# Antibody Fv designs against a Chryseobacterium DNA repair protein

Target sequence: MEILVSYNTNNQSRIRITNHKEAYELIIKNWNLNIIEFQEECKVILMNKGNYVLGIYDVSKGGIDSSVVDIRIILAVALKCNATQLILVHNHPGGNLNPSSSDINITEKLKKACELLNLSLLDHLIITKHHYYSLNDENKFL

Starting Fv, numbered sequentially along each chain: VH: QVQLVQSGAEMKKPGASVKVSCKASGYTFTLYVDHWVRQAPGQGLEWMGWIFDVYGLINYAQKFQDWVTMTRDTSINTAYMELRLRSDDTAVYYCARVQYDEDGRERVDWGQGTLVTVSS VL: DIQMTQSPSFLSASVGDRVTITCRASQGIGKKLAWYQQKPGKAPKLLIYAASNLARGVPSRFGGSGSGTEFTLTISSLQPEDFATYYCQQRLGAPLTFGPGTKVEIK

Modelled complex:
């Protein structure tokens, strides 16, 4: 079965992300702020090896657990976009920035899956309207 | 443990094609990637590309992109590498399956190799 | 493409010796490096992945270290079954280039 994947990029604007703060600043501009405090969503920032953003992929609108996040689809999207680096992002509508066990589990699974395909999961950000938590910065990455 | 068994040796002329099969048996985790690597006589290892099992996604070394076709048949757990041969393509061709087990350890299982001899 | 070099190309050693093999990448690859052992007429065998992690079933006398552009494979006490050719491979990105190999022979 072939998966048809598309995303939009700004061909006249190249956005480079070199740290988790810059990733947050980009992703919050691309989040529906009207529902960020009510609905859990998950997105992936797709990047090349020069740290330029290729696009943002909408992964789920029901949270991050394995029943709604299909790692195989994330990998297929990344490969079709010629991405080599990924940042996983999801929001906590209640405002709690601490990662759940489910958040940590999916992060570990995605990181290993990326390594298998010579891709890199750079970080997982948990966000709210005004703040974020970087799993990489807080030593939750291997 | 996965066991990879490759098709037998082939002798071909330049301009012909060869299709090498690599059949896997034993336990395979959900995510895996099959690689093709060749080794000319007396030479080192040369990576040719990989195929990702789930959606048949492929990453070829650019050197081989116009010459190699990698496919798979998941119903019989078999990967294929087809190469349009040139006179300098004499080599042993290996398949290798890369996986991460439940403990997060990498495993690489190799086929026995298939000698392809190109004679003018 | 990322070029990989190894030194030495050839090494003569006795059983019990400590052996060190160096691999260098033409650009930074982090820790995305694997080491393989290959005996004549046989397929390669994975020894080390991610620069320093031993593969399952590999004896503890093998060790790897390094990051960035320079990596080492060490055999702490060479055994008769360790006489082989050793290859490094970068795993950062395609083509997943191998080093040219280091042949370890009996002195």
């Amino acid at each position: 079965m072939e998966i048809l994947v598309s995303y939009n990029t700004n061909n006249q604007s190249r956005i480079r992300i070199t740290n988790h703060k810059e990733a947050y600043e980009l992703i919050i501009k691309n989040w529906n702020l009207n529902i960020i405090e009510f609905q859990e969503e998950c997105k992936v920032i797709l990047m090349n090896k020069g740290n330029y953003v290729l696009g943002i992929y909408d992964v789920s609108k029901g949270g991050i657990d394995s029943s709604v996040v299909d790692i195989r689809i994330i990998l297929a999207v990344a490969l079709k976009c010629n991405a080599t680096q990924l940042i996983l992002v999801h929001n906590h509508p209640g405002g709690n920035l601490n990662p759940s066990s489910s958040d940590i589990n999916i992060t570990e699974k995605l990181k290993k899956a990326c390594e298998l395909l010579n891709l890199s999961l750079l970080d997982h950000l948990i966000i709210t309207k005004h703040h974020y938590y970087s799993l990489n910065d807080e030593n939750k990455f291997l | 443990q996965v066991q990879l068994v490759q098709s037998g040796a082939e002798m071909k002329k330049p301009g012909a094609s060869v299709k090498v099969s690599c059949k896997a048996s034993g336990y395979t985790f959900t995510l895996y990637v099959d690689h093709w690597v060749r080794q000319a006589p007396g030479q080192g290892l040369e990576w040719m590309g990989w195929i990702f099992d789930v959606y048949g996604l492929i990453n070829y070394a650019q050197k081989f992109q116009d010459w190699v076709t990698m496919t798979r048949d998941t119903s019989i757990n078999t990967a294929y590498m087809e190469l349009r041969l040139r006179s300098d393509d004499t080599a042993v061709y290996y398949c290798a399956r890369v996986q991460y087990d439940e403990d997060g350890r990498e495993r690489v299982d190799w086929g026995q190799g298939t000698l392809v001899t190109v004679s003018s | 493409d990322i070029q990989m070099t190894q030194s030495p190309s050839f090494l003569s050693a006795s059983v019990g010796d400590r052996v060190t093999i160096t691999c260098r990448a033409s650009q930074g690859i982090g820790k995305k490096l694997a080491w393989y052992q290959q005996k004549p007429g046989k397929a390669p065998k994975l020894l080390i992945y991610a620069a320093s992690n031993l593969a399952r079933g590999v004896p503890s006398r093998f060790g790897g270290s390094g990051s960035g552009t320079e990596f080492t494979l060490t055999i702490s006490s060479l055994q008769p079954e360790d006489f082989a050719t050793y290859y490094c491979q970068q795993r950062l990105g395609a083509p997943l280039t191998f080093g040219p190999g280091t042949k370890v022979e009996i002195k």

All structures and effects described here are predictions, and none rests on a measurement.

## The heavy loops and the target helices

With heavy L31W/F52L, the binder is predicted to hold the target far less firmly. In the starting design, heavy L31 in CDR-H1 rests against target R72 and A113, and heavy F52 in CDR-H2 against target L75 and L117. The mutant has no reliable pose, so crowding by tryptophan and lost aromatic packing remain only possible causes.

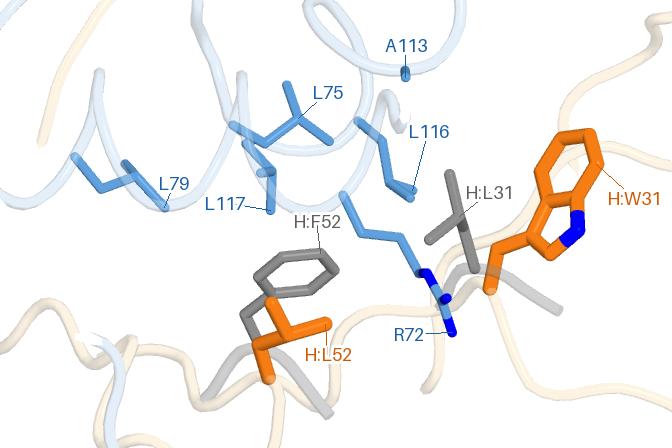
Heavy L31W/F52L overlaid on the earlier pose near target R72, L75, A113 and L117, with old side chains gray, new ones orange and target residues blue. These views use one predicted model apiece and draw its polar contacts as dashes; the text follows the consensus of the predictions, so the two can differ.

As a result of heavy V33F/V54R, predicted affinity falls sharply. Heavy V33 lies against target L116 and L117, and heavy V54 against target R72. No dependable pose emerges; phenylalanine may be too bulky, or the new arginine may repel R72.

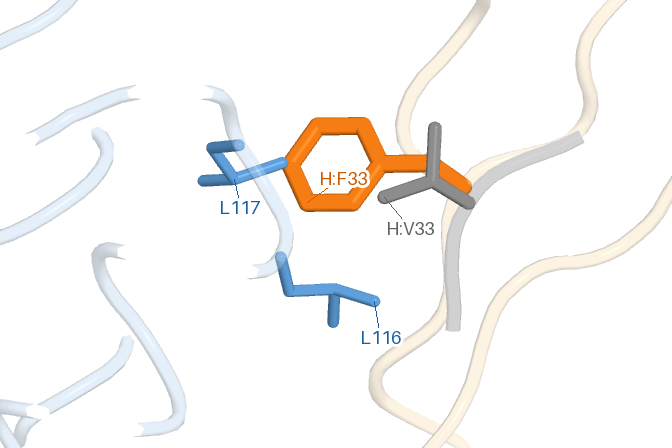
Heavy V33F overlaid on the earlier pose beside target L116 and L117.

Mutant heavy D53E/heavy V54E/light L92F behaves in the model as a severely compromised binder. Before the edits, heavy D53 has no stable contact, heavy V54 meets target R72, and light L92 in CDR-L3 grazes target N118. Glutamate could in principle pair with R72, but the mutant cannot be placed with confidence.

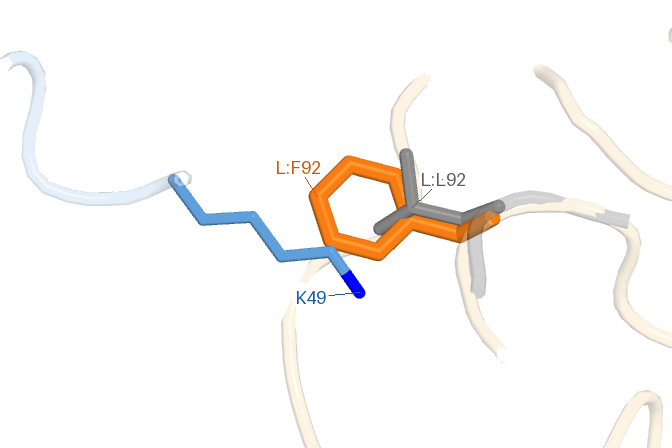
Light L92F with target K49.

With heavy F29Y/G56D in place, predicted binding is stronger than for the starting design, and this mutant becomes the current lead. Neither position, in CDR-H1 and CDR-H2 respectively, touches the target steadily before or after. Contacts do not explain the gain, which may reflect loop shape.

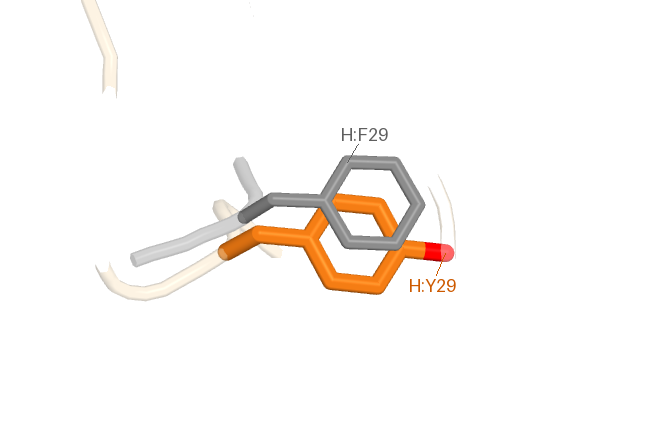
Heavy F29Y, with no target residue close enough to be drawn.

With heavy L31E/V54Y/Y100L, the modelled binder holds the target much less firmly than the current lead does. In the lead, heavy L31 and V54 both contact target R72, while heavy Y100 in CDR-H3 lies along target K112 and L116 and hydrogen-bonds to E115. The mutant's pose is uncertain. Every mutant so far that replaces heavy V54 has fared badly, although always with other edits present.

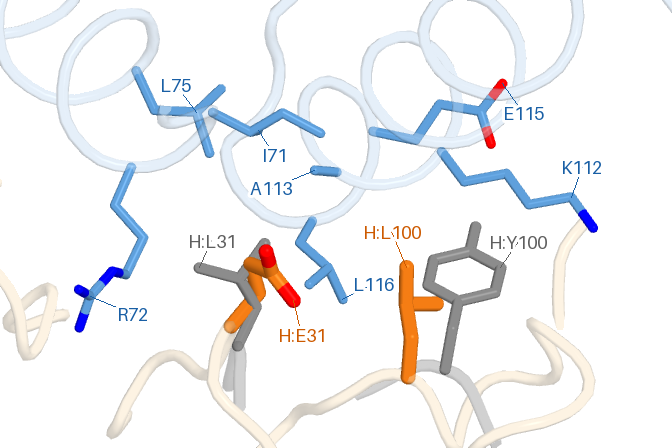
Heavy Y100L and L31E near target R72, K112, E115 and L116.

## CDR-L3 and the neighboring heavy loops

As a result of heavy L31E/light L92F/light L96N, computed affinity decreases. Heavy E31 still leans on target R72, light F92 only brushes target N118 as leucine did, and light N96 replaces packing against N118 with a hydrogen bond. Heavy F52 moves from target L79 toward R72, and heavy Y100 touches target E115 without its hydrogen bond. The new polar contact apparently does not repay these changes.

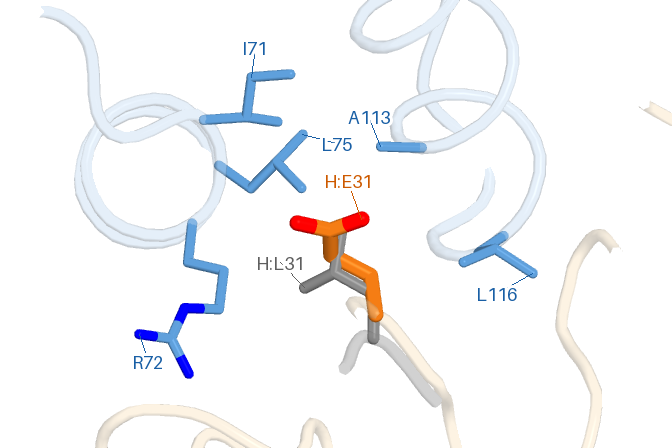
Heavy L31E near target I71, R72, L75, A113 and L116.

Mutant heavy L31E/light P95N/light L96T is predicted to be an improved binder and becomes the current lead. The pose shifts: heavy E31 leaves target R72 and skims L116, light T96 gives up target N118, and light position 95 stays out of contact. Heavy F52 exchanges target L75 for A113 and L116, and heavy Y55 reaches target I71. Heavy V33 loses target L117, and heavy W50 its hydrogen bond to target N118. The gain plausibly comes from reseating the CDR-H2 aromatics on nonpolar helical surface.

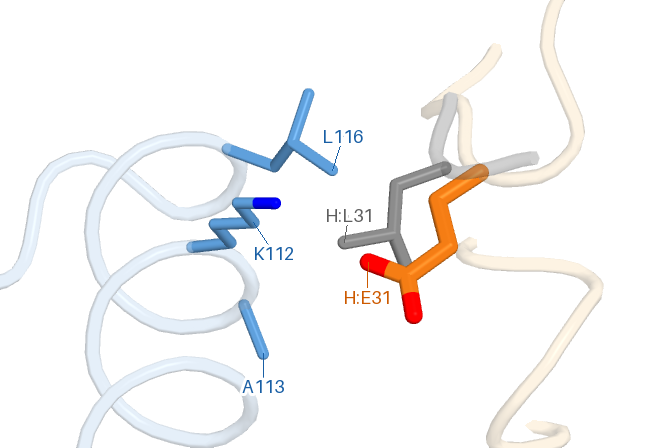
Heavy L31E near target K112, A113 and L116, with the old binder overlaid on the new pose.

With heavy Y100L/light T96L in place, modelled binding is far weaker than for the current lead. Heavy position 100 keeps target L116 and trades E115 for K112, while the restored light L96 scarcely reaches target N118. Heavy D53 gains a salt bridge to target R72, but heavy F52 and Y55 lose their newly acquired contacts, which suggests that this aromatic packing is worth more.

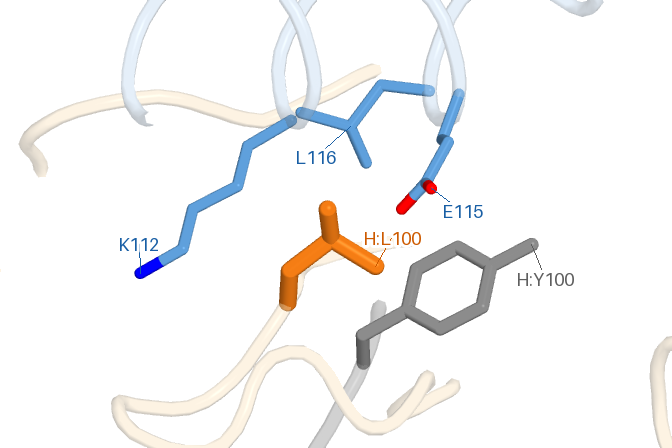
Heavy Y100L beside target K112, E115 and L116.

## The CDR-H2 hydrophobic patch

With heavy E31V/F52W/L57M, the binder is expected to grip the target far less firmly. In the current lead, heavy E31 is marginal, heavy F52 nestles among target A113, L116 and L117, and heavy L57 covers target L75 and A76. No trustworthy pose results. Both smaller and larger replacements for F52 have now accompanied large losses, hinting at a close fit.

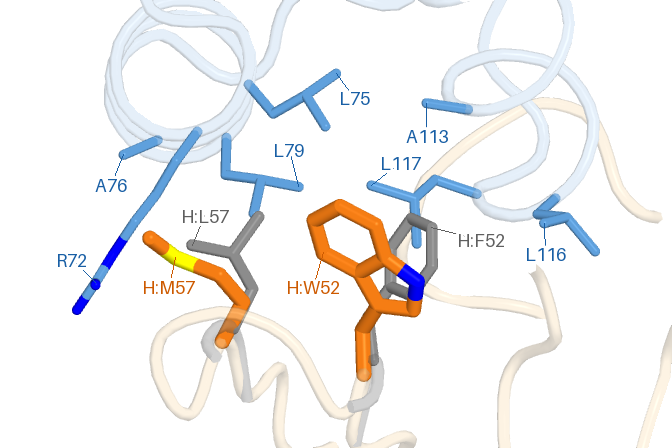
Heavy F52W/L57M overlaid on the earlier pose near target L75, A76, A113, L116 and L117.

As a result of heavy W50Y/light L92V, predicted affinity drops steeply. Heavy W50 spans target L79 and L117, whereas the smaller tyrosine reaches only L117. Light V92 keeps the contacts with target K49 and T84 that leucine makes in the current lead, so reduced coverage of L79 is the likelier cause.

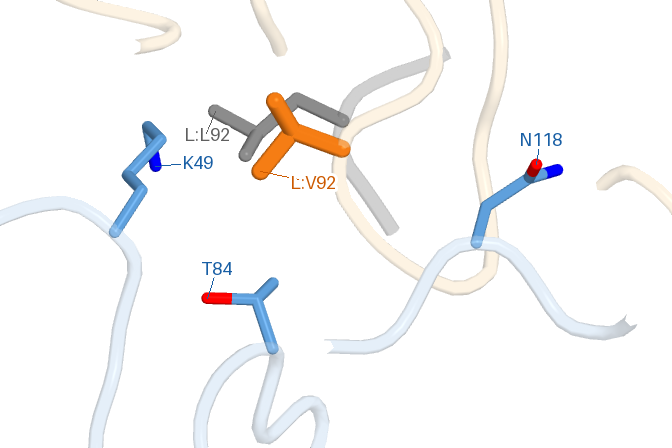
Light L92V near target K49, T84 and N118.

## The target loops at K49 and N118

Mutant light R91Y/L92F is modelled as a much poorer binder. Light Y91 lies against target N118 as arginine did. Light F92 loses target T84 but stays on K49, adding a hydrogen bond through backbone, and light I2 also reaches K49. However, light Q27 loses its hold on K49, and light K32 its hydrogen bond to target S120. The larger rings may disturb this polar network.

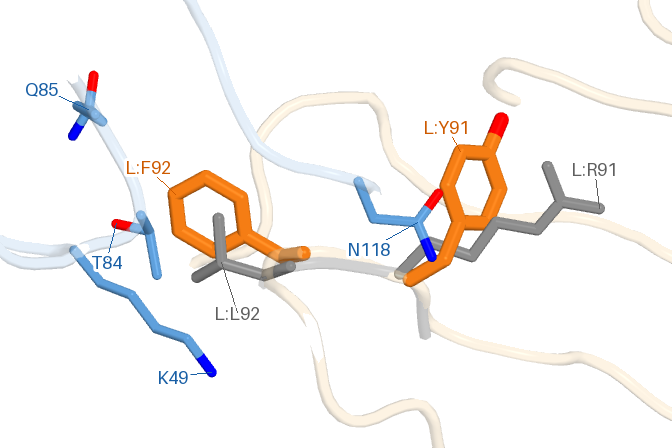
Light L92F/R91Y near target K49, T84, Q85 and N118.

With heavy Y100L/light L92D/light T96N in place, computed binding is much weaker than for the current lead. Heavy L100 retains only target L116, and light N96, like threonine, makes no lasting contact. Light D92 swaps packing on target K49 and T84 for a salt bridge to K49. Light G28 and K32 gain hydrogen bonds to target K49 and N118 respectively, while light Q27 and G93 lose theirs to the same residues. An exposed salt bridge may be poor compensation for lost packing.

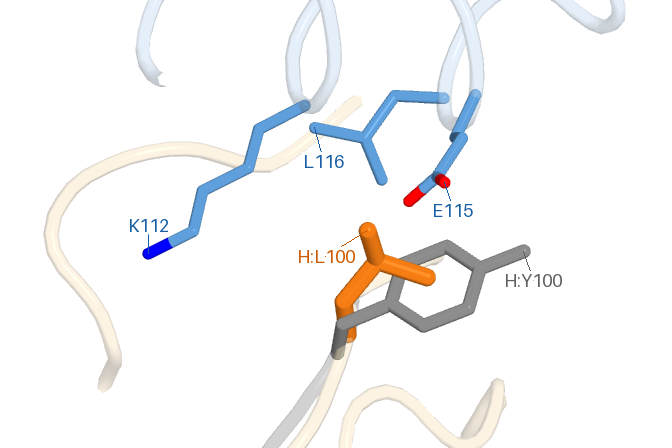
Heavy Y100L with target K112, E115 and L116.

With heavy D53P/heavy Y100L/light G30Y, the binder is predicted to hold the target more firmly, making this the current lead. Light Y30 in CDR-L1 lies against target K49 and hydrogen-bonds to its backbone, where glycine had no steady contact. Heavy L100 keeps target E115 and L116 and adds K112, heavy L57 gains target L79, and heavy P53 remains out of contact. Tyrosine suits the long aliphatic stem of lysine and is a plausible source of the gain, especially as Y100L also occurs in poor mutants, but no edit is isolated.

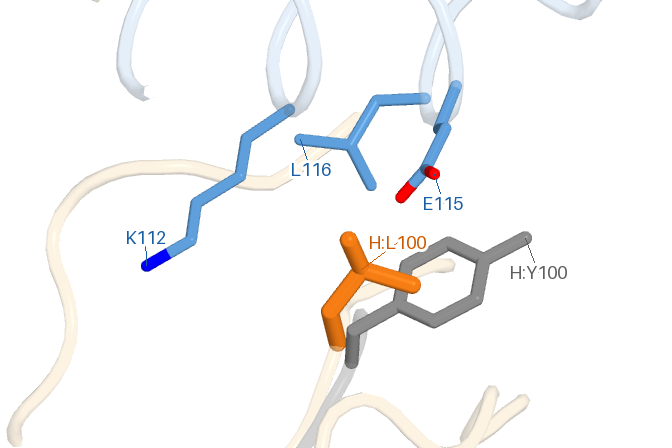
Heavy Y100L alongside target K112, E115 and L116.

## The charged rim of the helices

As a result of heavy E31R/D56W, expected affinity decreases greatly. In the current lead these acids lightly touch basic residues: heavy E31 is near target K112 as well as L116, and heavy D56 near target R72. The mutant has no reliable pose, and removing both negative charges while adding a positive one may spoil charge complementarity.

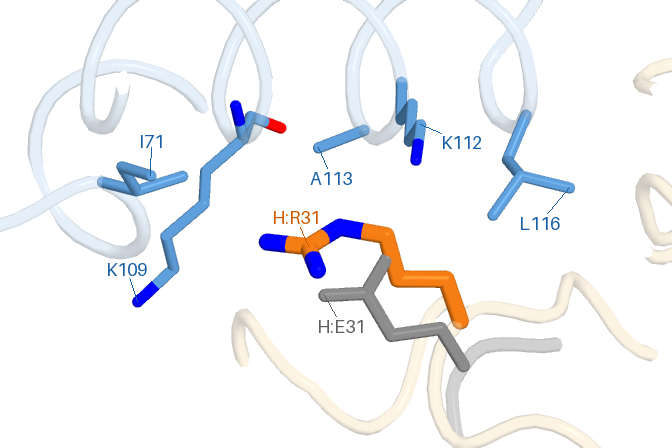
Heavy E31R overlaid on the earlier pose near target K109, K112, A113 and L116.

Mutant heavy D56Q/Q99E/L100I behaves in the model as a compromised binder. Heavy Q56 forms a hydrogen bond to target R72, heavy E99 grazes target L116 as glutamine did, and heavy I100 preserves contact with target K112, E115 and L116. Light Y30 also gains a hydrogen bond to target N51. These contacts do not account for the decline.

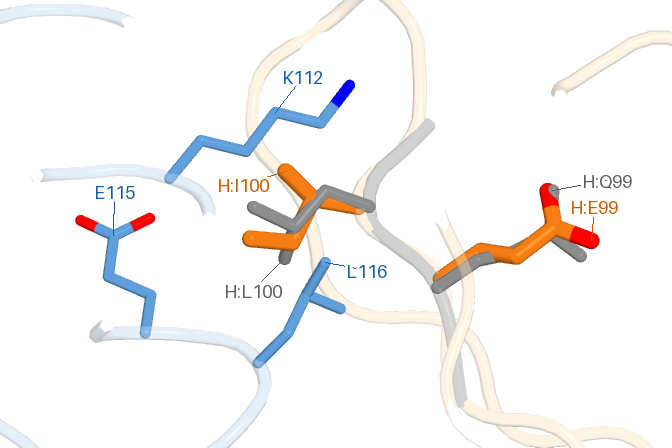
Heavy L100I/Q99E beside target K112, E115 and L116.

## What the predictions favor

The best design carries heavy F29Y/L31E/D53P/G56D/Y100L and light G30Y/P95N/L96T. Its interface is modelled with confidence, and it is predicted to bind far better than the starting design.

Its sequence is: VH: QVQLVQSGAEMKKPGASVKVSCKASGYTYTEYVDHWVRQAPGQGLEWMGWIFPVYDLINYAQKFQDWVTMTRDTSINTAYMELRLRSDDTAVYYCARVQLDEDGRERVDWGQGTLVTVSS VL: DIQMTQSPSFLSASVGDRVTITCRASQGIYKKLAWYQQKPGKAPKLLIYAASNLARGVPSRFGGSGSGTEFTLTISSLQPEDFATYYCQQRLGANTTFGPGTKVEIK

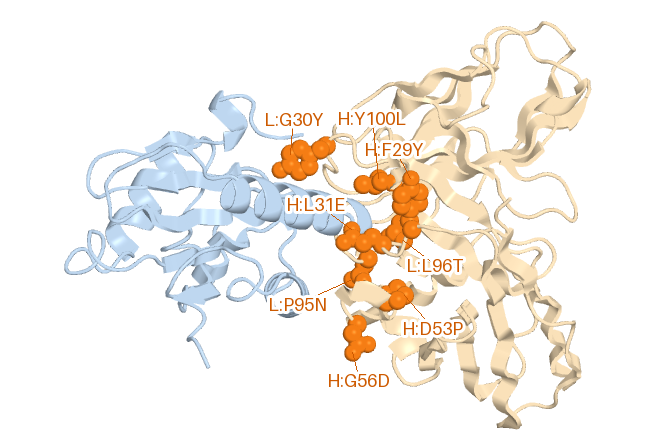
The whole final complex, with the target pale blue, the binder pale orange and side chains that differ from the start as orange spheres.

The predictions favor broad hydrophobic coverage of the target helices. Aromatic heavy W50, F52 and Y55, with aliphatic heavy V33 and L57, cover target I71, L75, A76, L79, A113, L116 and L117. Heavy position 100 accepts tyrosine or, in a suitable background, leucine against target E115 and L116. Acids at heavy 31 and 56 appear compatible with the basic rim.

At target K49, the models favor packing combined with hydrogen bonds, supplied by light Q27, Y30 and L92. Light R91 and the G93 backbone engage target N118, and light K32 bonds to target S120.

Since edits always came in groups, the cautions are inferences: avoid resizing heavy V33, W50 or F52, putting charged or bulky residues at heavy 54, placing arginine near target K112, crowding light 91 and 92, or giving up hydrophobic packing for an extra salt bridge or hydrogen bond.